Our target is the S4 RNA-binding domain of tyrosine--tRNA ligase 1 from Bacillus licheniformis.

Here is its sequence: LPLVEILVQSKLSPSKRQAREDITNGAVYVNGERRTDVADVLTADDRIEGQFTVIRRGKKKYFLLTY

And here is the starting nanobody, numbered sequentially along the chain: QLQLQESGPGLVKPSETLSLTCTVSGGSDSFRIYIWSWIRQPPGKGLEWIGHIIAAVVPDYNPSLENRVTISVDTSKNQFSLKLSSVTAADTAVYYCARSPIRGGDADDYDYRGQGTLVTVSS

Here is the predicted structure of the unmutated complex.
């Protein structure tokens, strides 16, 4: 599941272009860890208790991805 | 009706650790779908965000405090806690715990906040 797609579908980023910029600029965190690779893909290792992943853009915007 | 209540010592000595607990009662909601925050208001100043914990497991802290702050959740007791180490007089404040939904707004859009508890750092 590509990180760019998650950012757009969650509405944390308004477009794929903005999502790539947000990642490159270091504004995106997965489970509290910064991710800066625009080709990043979330895997089962990113699932807390197999159930969810916490995505942050910037300082205040969060999305809880559930499986 | 959901209620948040801060508890802990009101007086802490300099260099020691401030430890507070927020007890969450009256709700059936999982800790996992909310952001659980600690904020404080020093005397005569505005509110300062200390940090929060998301989904009970992912903390995020104010960079100015992050070396001294730990926030954790004990879901079995319906509580989340703040530890702030190496306190000084500058840490004297009214401390509040608060909740906000993960979706639908910013992390500082609190839908519930406790009444607050004064912690004084003094010899």
């Amino acid at each position: 599941l590509p990180l760019v797609e998650i950012l757009v579908q969650s509405k944390l980023s308004p477009s794929k272009r903005q999502a790539r910029e947000d990642i490159t600029n270091g504004a995106v965190y997965v489970n509290g860890e910064r991710r800066t690779d625009v080709a990043d893909v979330l895997t089962a290792d990113d699932r807390i208790e197999g159930q969810f992943t916490v995505i942050r853009r910037g300082k205040k915007k969060y999305f809880l991805l559930t499986y | 009706q959901l209620q948040l209540q801060e508890s802990g010592p009101g007086l802490v000595k300099p260099s020691e650790t401030l430890s507070l607990t927020c007890t969450v009662s009256g709700g059936s909601d999982s800790f996992r779908i909310y952001i659980w925050s600690w904020i404080r208001q020093p005397p005569g100043k505005g509110l300062e965000w200390i940090g929060h914990i998301i989904a009970a497991v992912v903390p995020d802290y104010n960079p100015s405090l992050e070396n001294r702050v730990t926030i954790s959740v004990d879901t079995s007791k319906n509580q989340f806690s703040l530890k702030l180490s190496s306190v000084t007089a500058a840490d004297t404040a009214v401390y509040y715990c608060a909740r906000s939904p993960i979706r639908g707004g910013d992390a500082d859009d609190y839908d519930y906040r406790g009444q607050g508890t004064l912690v004084t750092v003094s010899s």

Every structure and binding effect you will meet here was computed rather than measured.

## Design 1: I35N

In the I35N variant, predicted binding was weaker than in the starting design, our first baseline. The binder's Ile35, in CDR1, had rested against the target's Tyr62. With asparagine there, the complex could not be modelled reliably, so I have no new contacts to describe. A polar amide was plausibly a poor substitute for hydrocarbon beside that aromatic ring. Ile35 stayed.

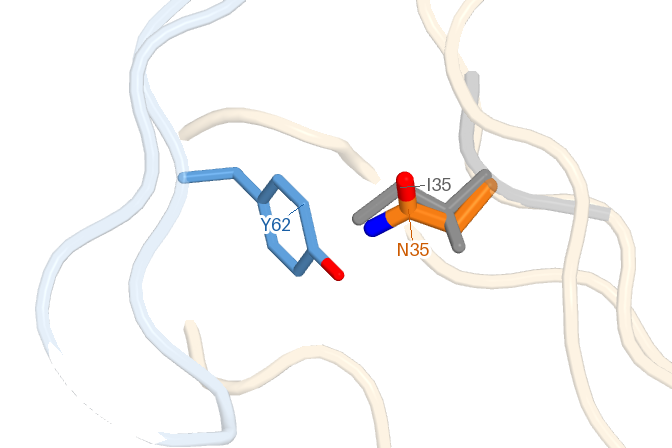
The I35N substitution beside target Tyr62, with the old side chain in gray, the new one in orange and the target in blue. Each close-up shows one of several predicted models, with close polar atoms joined by dashes; the discussion ignores those that don't recur across predictions.

## Design 2: I102V

Relative to the baseline, I102V in CDR3 was predicted to bind about the same. The isoleucine had packed against the target's Tyr62, Phe63 and Leu64, and valine reached the same stretch of strand. Both side chains are hydrophobic and branched at the beta carbon, and isoleucine's extra carbon apparently added little. The baseline did not change.

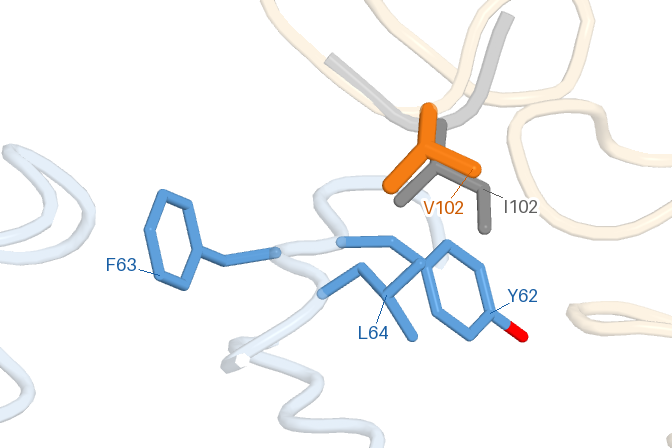
The I102V substitution with target Tyr62, Phe63 and Leu64.

## Design 3: A107Q

With A107Q, also in CDR3, the computed affinity decreased. The binder's Ala107 had made a backbone-to-backbone hydrogen bond with the target's Lys60 while nestling against that lysine and Tyr62. The glutamine variant gave no trustworthy binding geometry. My reading is that a long side chain was hard to accommodate where the two backbones came so close. Alanine was retained.

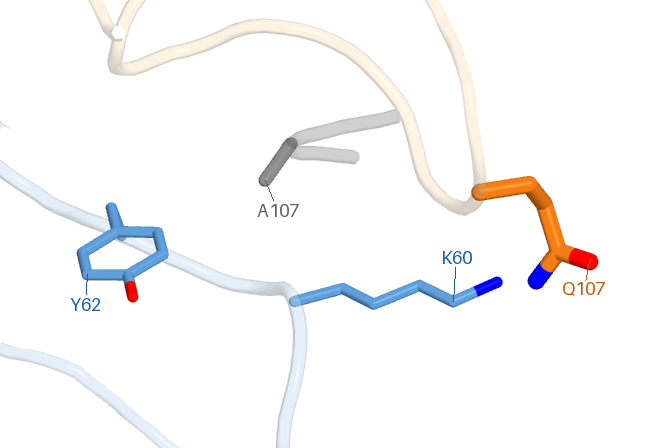
The A107Q variant laid onto the earlier design's pose, with target Lys60 and Tyr62.

## Design 4: A56G

Now to CDR2. In the A56G variant, modelled binding was about as strong as in the baseline. Ala56 had no consistent contact, and glycine only grazed the target's Ile48.

Around it, though, contacts shifted. The binder's Val57 traded target Ile48 and Phe52 for Asn31 and Val54, binder Ala55 let go of Phe52, and binder Ile33 reached target Leu64. Glycine may have let the loop settle differently, with gains and losses cancelling. The substitution was not carried forward.

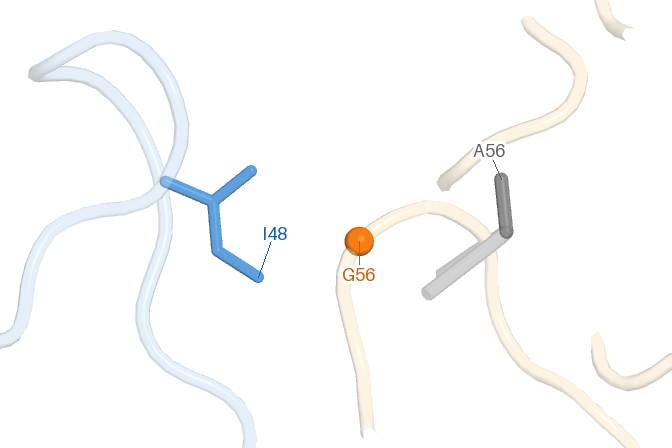
The A56G substitution near target Ile48, with the old binder laid onto the new pose.

## Design 5: I102A

Relative to the baseline, I102A was predicted to bind better. Alanine gave up isoleucine's packing against target Tyr62 and Phe63, but kept Leu64 and formed a backbone-to-backbone hydrogen bond with it. Elsewhere, binder Arg103 gained a hydrogen bond to target Thr66, binder Asp106 a salt bridge to target Lys60, and binder Ile33 a contact with Leu64. In exchange, the binder's Ala55 and Val57 left target Phe52, and its Asp60 lost a hydrogen bond to Tyr62.

Why would a smaller side chain help when valine had not? I would infer that removing the beta branch let the CDR3 backbone approach the target strand. This design became the baseline.

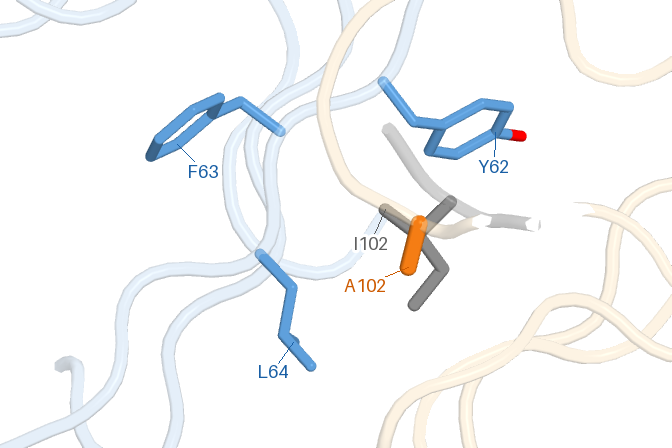
The I102A substitution with target Tyr62, Phe63 and Leu64.

## Design 6: P59T

With P59T, the expected affinity increased. Neither proline nor threonine at this CDR2 position made a lasting contact with the target, so the contacts do not explain the result. Releasing proline's constraint on the backbone might have helped, but that is conjecture. The baseline now carried P59T+I102A.

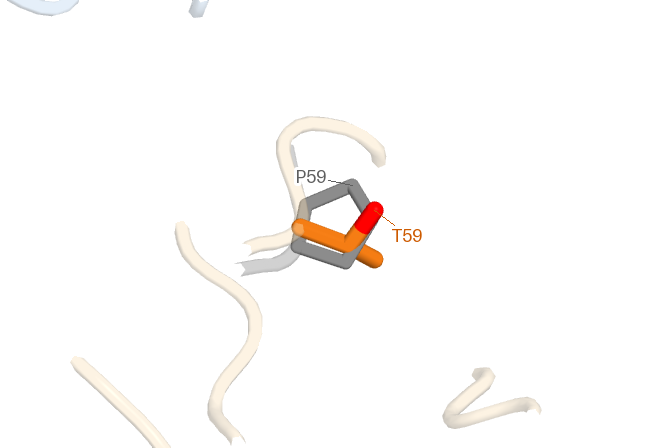
The P59T substitution, with no target residue close enough to be drawn.

## Design 7: V58N

In the V58N variant, the computed hold on the target was weaker than in the baseline. Val58, in CDR2, had lain against the target's Asn31 and Val54. Asparagine kept the Val54 contact and hydrogen-bonded to the backbone of Asn31, and binder Ala55 regained target Phe52. However, the salt bridge from binder Asp60 to target Arg56 disappeared.

Notice that a new hydrogen bond was no guarantee of progress. It probably failed to repay the lost ion pair and hydrophobic packing. Val58 stayed.

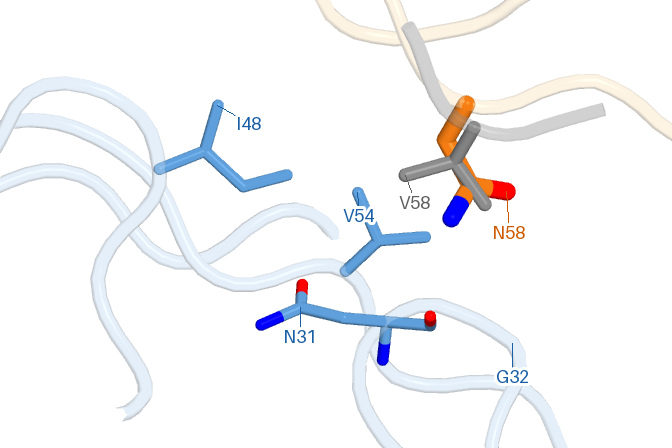
The V58N substitution with target Asn31, Gly32, Ile48 and Val54.

## Design 8: R103N

Relative to the baseline, R103N in CDR3 was expected to bind about the same. Arginine had leaned on target Phe63 and hydrogen-bonded to Thr66 and the backbone of Leu64. Asparagine preserved all but the Thr66 bond. The backbone hydrogen bonds from binder Ala102 to target Leu64 and from binder Gly104 to target Tyr62 also went. The contacts leave it unclear why those losses cost so little. The baseline kept its arginine.

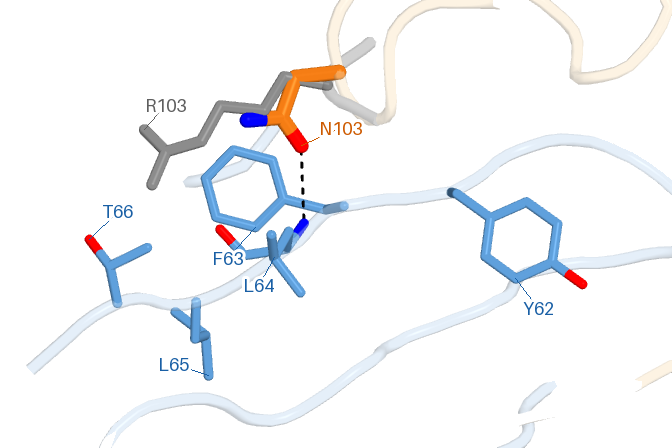
The R103N substitution alongside target residues Tyr62 through Thr66.

## Design 9: S30D

With S30D in CDR1, predicted affinity rose. Serine had made no regular contact, and aspartate merely brushed the target's Phe52. The more telling change was nearby, where the binder's Arg32 gained a hydrogen bond to target Gln51. The benefit may therefore have been indirect, with the carboxylate helping to position that arginine or its loop. The baseline became S30D+P59T+I102A.

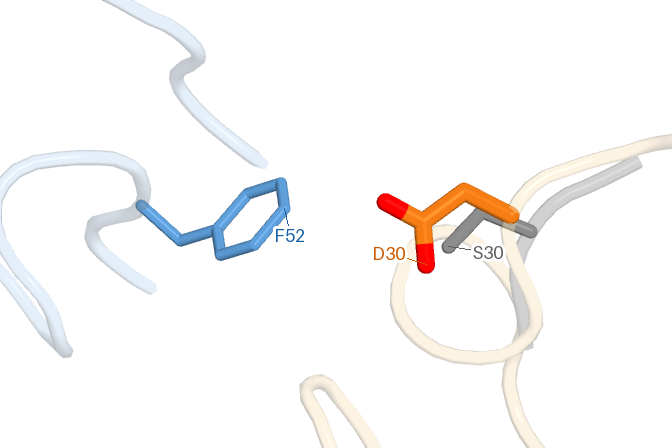
The S30D substitution with target Phe52.

## Design 10: A55I

In the A55I variant, modelled binding was far weaker than in the baseline. Ala55, in CDR2, had sat just within reach of the target's Ile48, Phe52, Val54 and Leu64, and isoleucine packed against all of them.

You might have expected a hydrophobic patch to welcome that, and the contacts alone do not account for the penalty. One possibility is that there was room only for something small, so a bulky, branched side chain strained the fit. Ala55 remained.

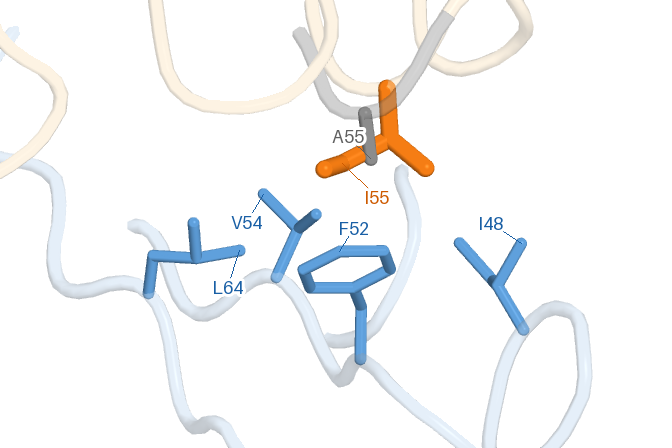
The A55I substitution with target Ile48, Phe52, Val54 and Leu64.

## Design 11: A102V

Relative to the baseline, A102V was predicted to bind worse. Valine restored CDR3's side-chain packing across target Tyr62, Phe63 and Leu64, but lost alanine's backbone hydrogen bond to Leu64. The binder's Arg103 also lost its hydrogen bonds to target Leu64 and Thr66, and binder Asp108 stopped packing against target Lys60.

So valine had matched isoleucine earlier, and alanine had now outranked each. That pattern suggests a beta branch here obstructed hydrogen bonding along the strand. Ala102 was kept.

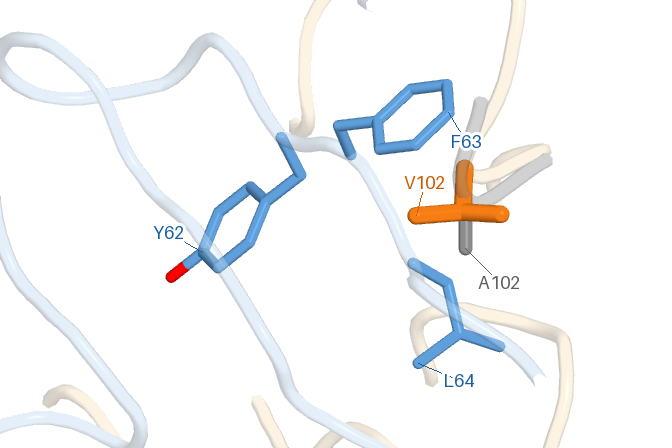
The A102V substitution with target Tyr62, Phe63 and Leu64.

## Design 12: G105D

With G105D in CDR3, computed affinity stayed roughly where it was. Glycine and aspartate alike only skimmed the target's Lys60, Lys61 and Tyr62, and the new charge formed no salt bridge with either lysine. Binder Ala102 lost its packing against target Leu64, while binder Arg103 lost its contact with target Phe63 and its bond to the Leu64 backbone. Nothing in the contacts shows what offset those losses. Glycine stayed in the baseline.

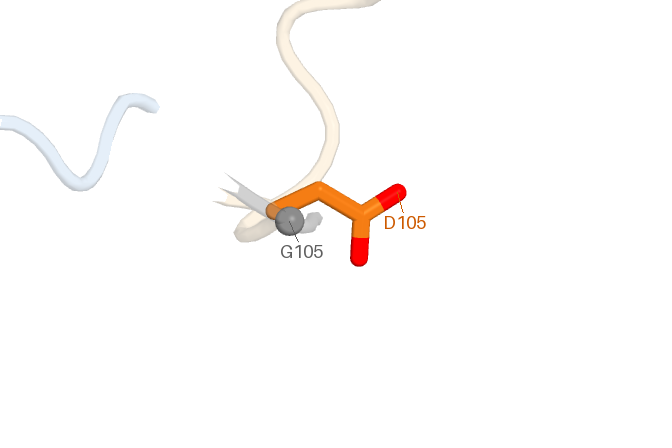
The G105D substitution, with no target residue near enough to be drawn.

## Design 13: R103N

Here R103N returned, on a baseline that now included S30D. In this variant, predicted binding was again about as strong as in the baseline. Asparagine held on to target Phe63 and the Leu64 backbone but did not reach Thr66, and binder Ala102 again lost its backbone bond to Leu64. Seeing this on two backgrounds suggests that arginine's charge and length were dispensable. The substitution was not adopted.

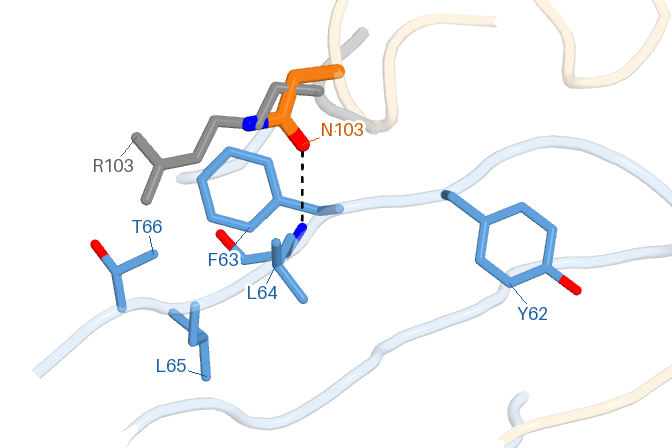
The R103N substitution with target Tyr62, Phe63, Leu64, Leu65 and Thr66.

## Design 14: V57R

Relative to the baseline, V57R in CDR2 was modelled as binding about equally well. Valine had touched the target's Ile48, and arginine did likewise without gaining a salt bridge. The hydrocarbon part of its side chain presumably stood in for valine. The baseline kept Val57.

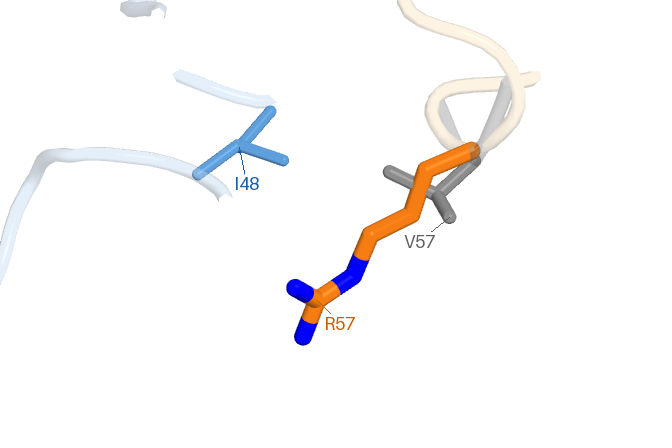
The V57R substitution with target Ile48.

## Design 15: D106S

With D106S in CDR3, expected affinity was essentially unchanged. Aspartate had packed against target Lys60 and formed salt bridges with both Lys60 and Lys61, whereas serine simply rested against Lys61. Salt bridges on a protein surface often contribute little because water competes for the charges, and that may have applied here. Asp106 stayed.

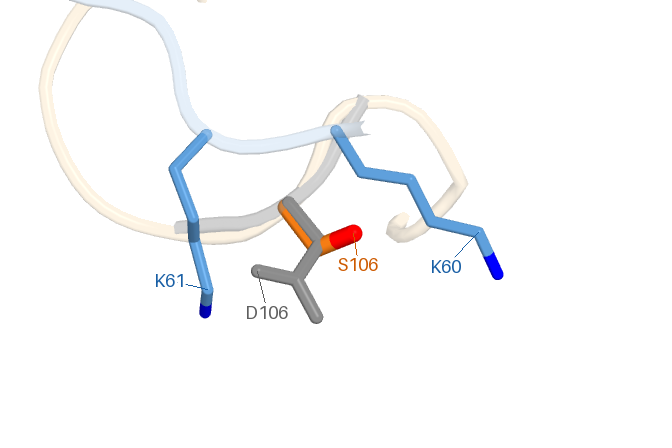
The D106S substitution with target Lys60 and Lys61.

## Design 16: H52W

In the H52W variant, computed binding was about as strong as in the baseline. His52, in CDR2, had both packed against and hydrogen-bonded to the target's Tyr62. Tryptophan did both jobs and also reached target Lys60. Each offers an aromatic ring with a hydrogen-bonding nitrogen, which may be why they were interchangeable. Histidine was retained.

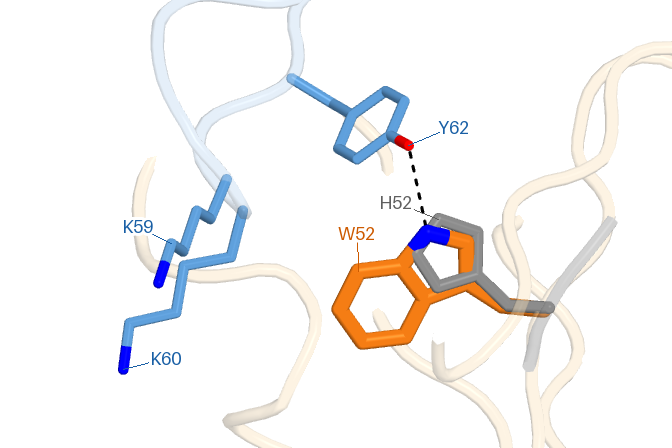
The H52W substitution with target Lys59, Lys60 and Tyr62.

## What the predictions favored

The best design in the series was S30D+P59T+I102A. It was predicted to bind far better than the start, and its interface was modelled with confidence.

Here is its sequence: QLQLQESGPGLVKPSETLSLTCTVSGGSDDFRIYIWSWIRQPPGKGLEWIGHIIAAVVTDYNPSLENRVTISVDTSKNQFSLKLSSVTAADTAVYYCARSPARGGDADDYDYRGQGTLVTVSS

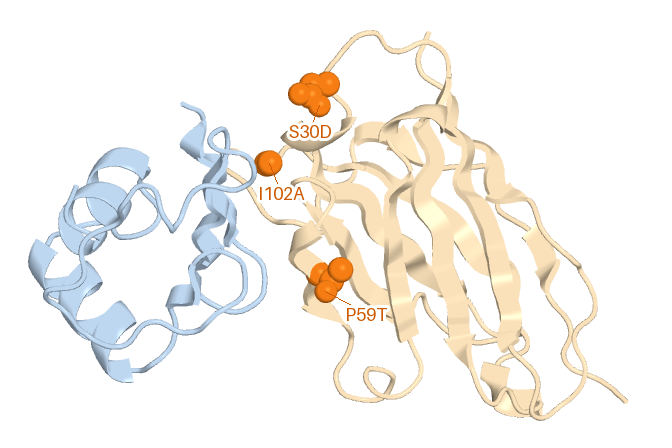
The whole final complex, with the target in pale blue, the binder in pale orange and the side chains that differ from the start as orange spheres.

So what did this target want from a binder? The predictions favored a CDR3 lying close along the target from Lys60 to Thr66. The binder's Ala102, Gly104 and Ala107 made backbone hydrogen bonds to target Leu64, Tyr62 and Lys60, respectively, and alanine outranked the larger residues tried at 102 and 107. Binder position 103 accepted arginine or asparagine, both of which reached target Phe63 and the Leu64 backbone.

Around target Tyr62 and Val54, the models favored hydrophobic side chains at binder positions 35 and 58, and accepted either hydrogen-bonding aromatic at 52. The binder's Ile33 and Ile54 added packing, and its Arg32, Asp60 and Asp108 paired with target Glu49, Arg56 and Lys60, though none of these was varied. At the margins of the interface, aspartate was preferred to serine at binder position 30 and threonine to proline at 59, while 56, 57, 105 and 106 tolerated the substitutions tried.

What the predictions disfavored in the binder was asparagine at 35 or 58, glutamine at 107, a beta-branched residue at 102 and, above all, isoleucine in place of the small Ala55. Where the binder came close to this target, leaving room appeared to matter more than adding side-chain contact.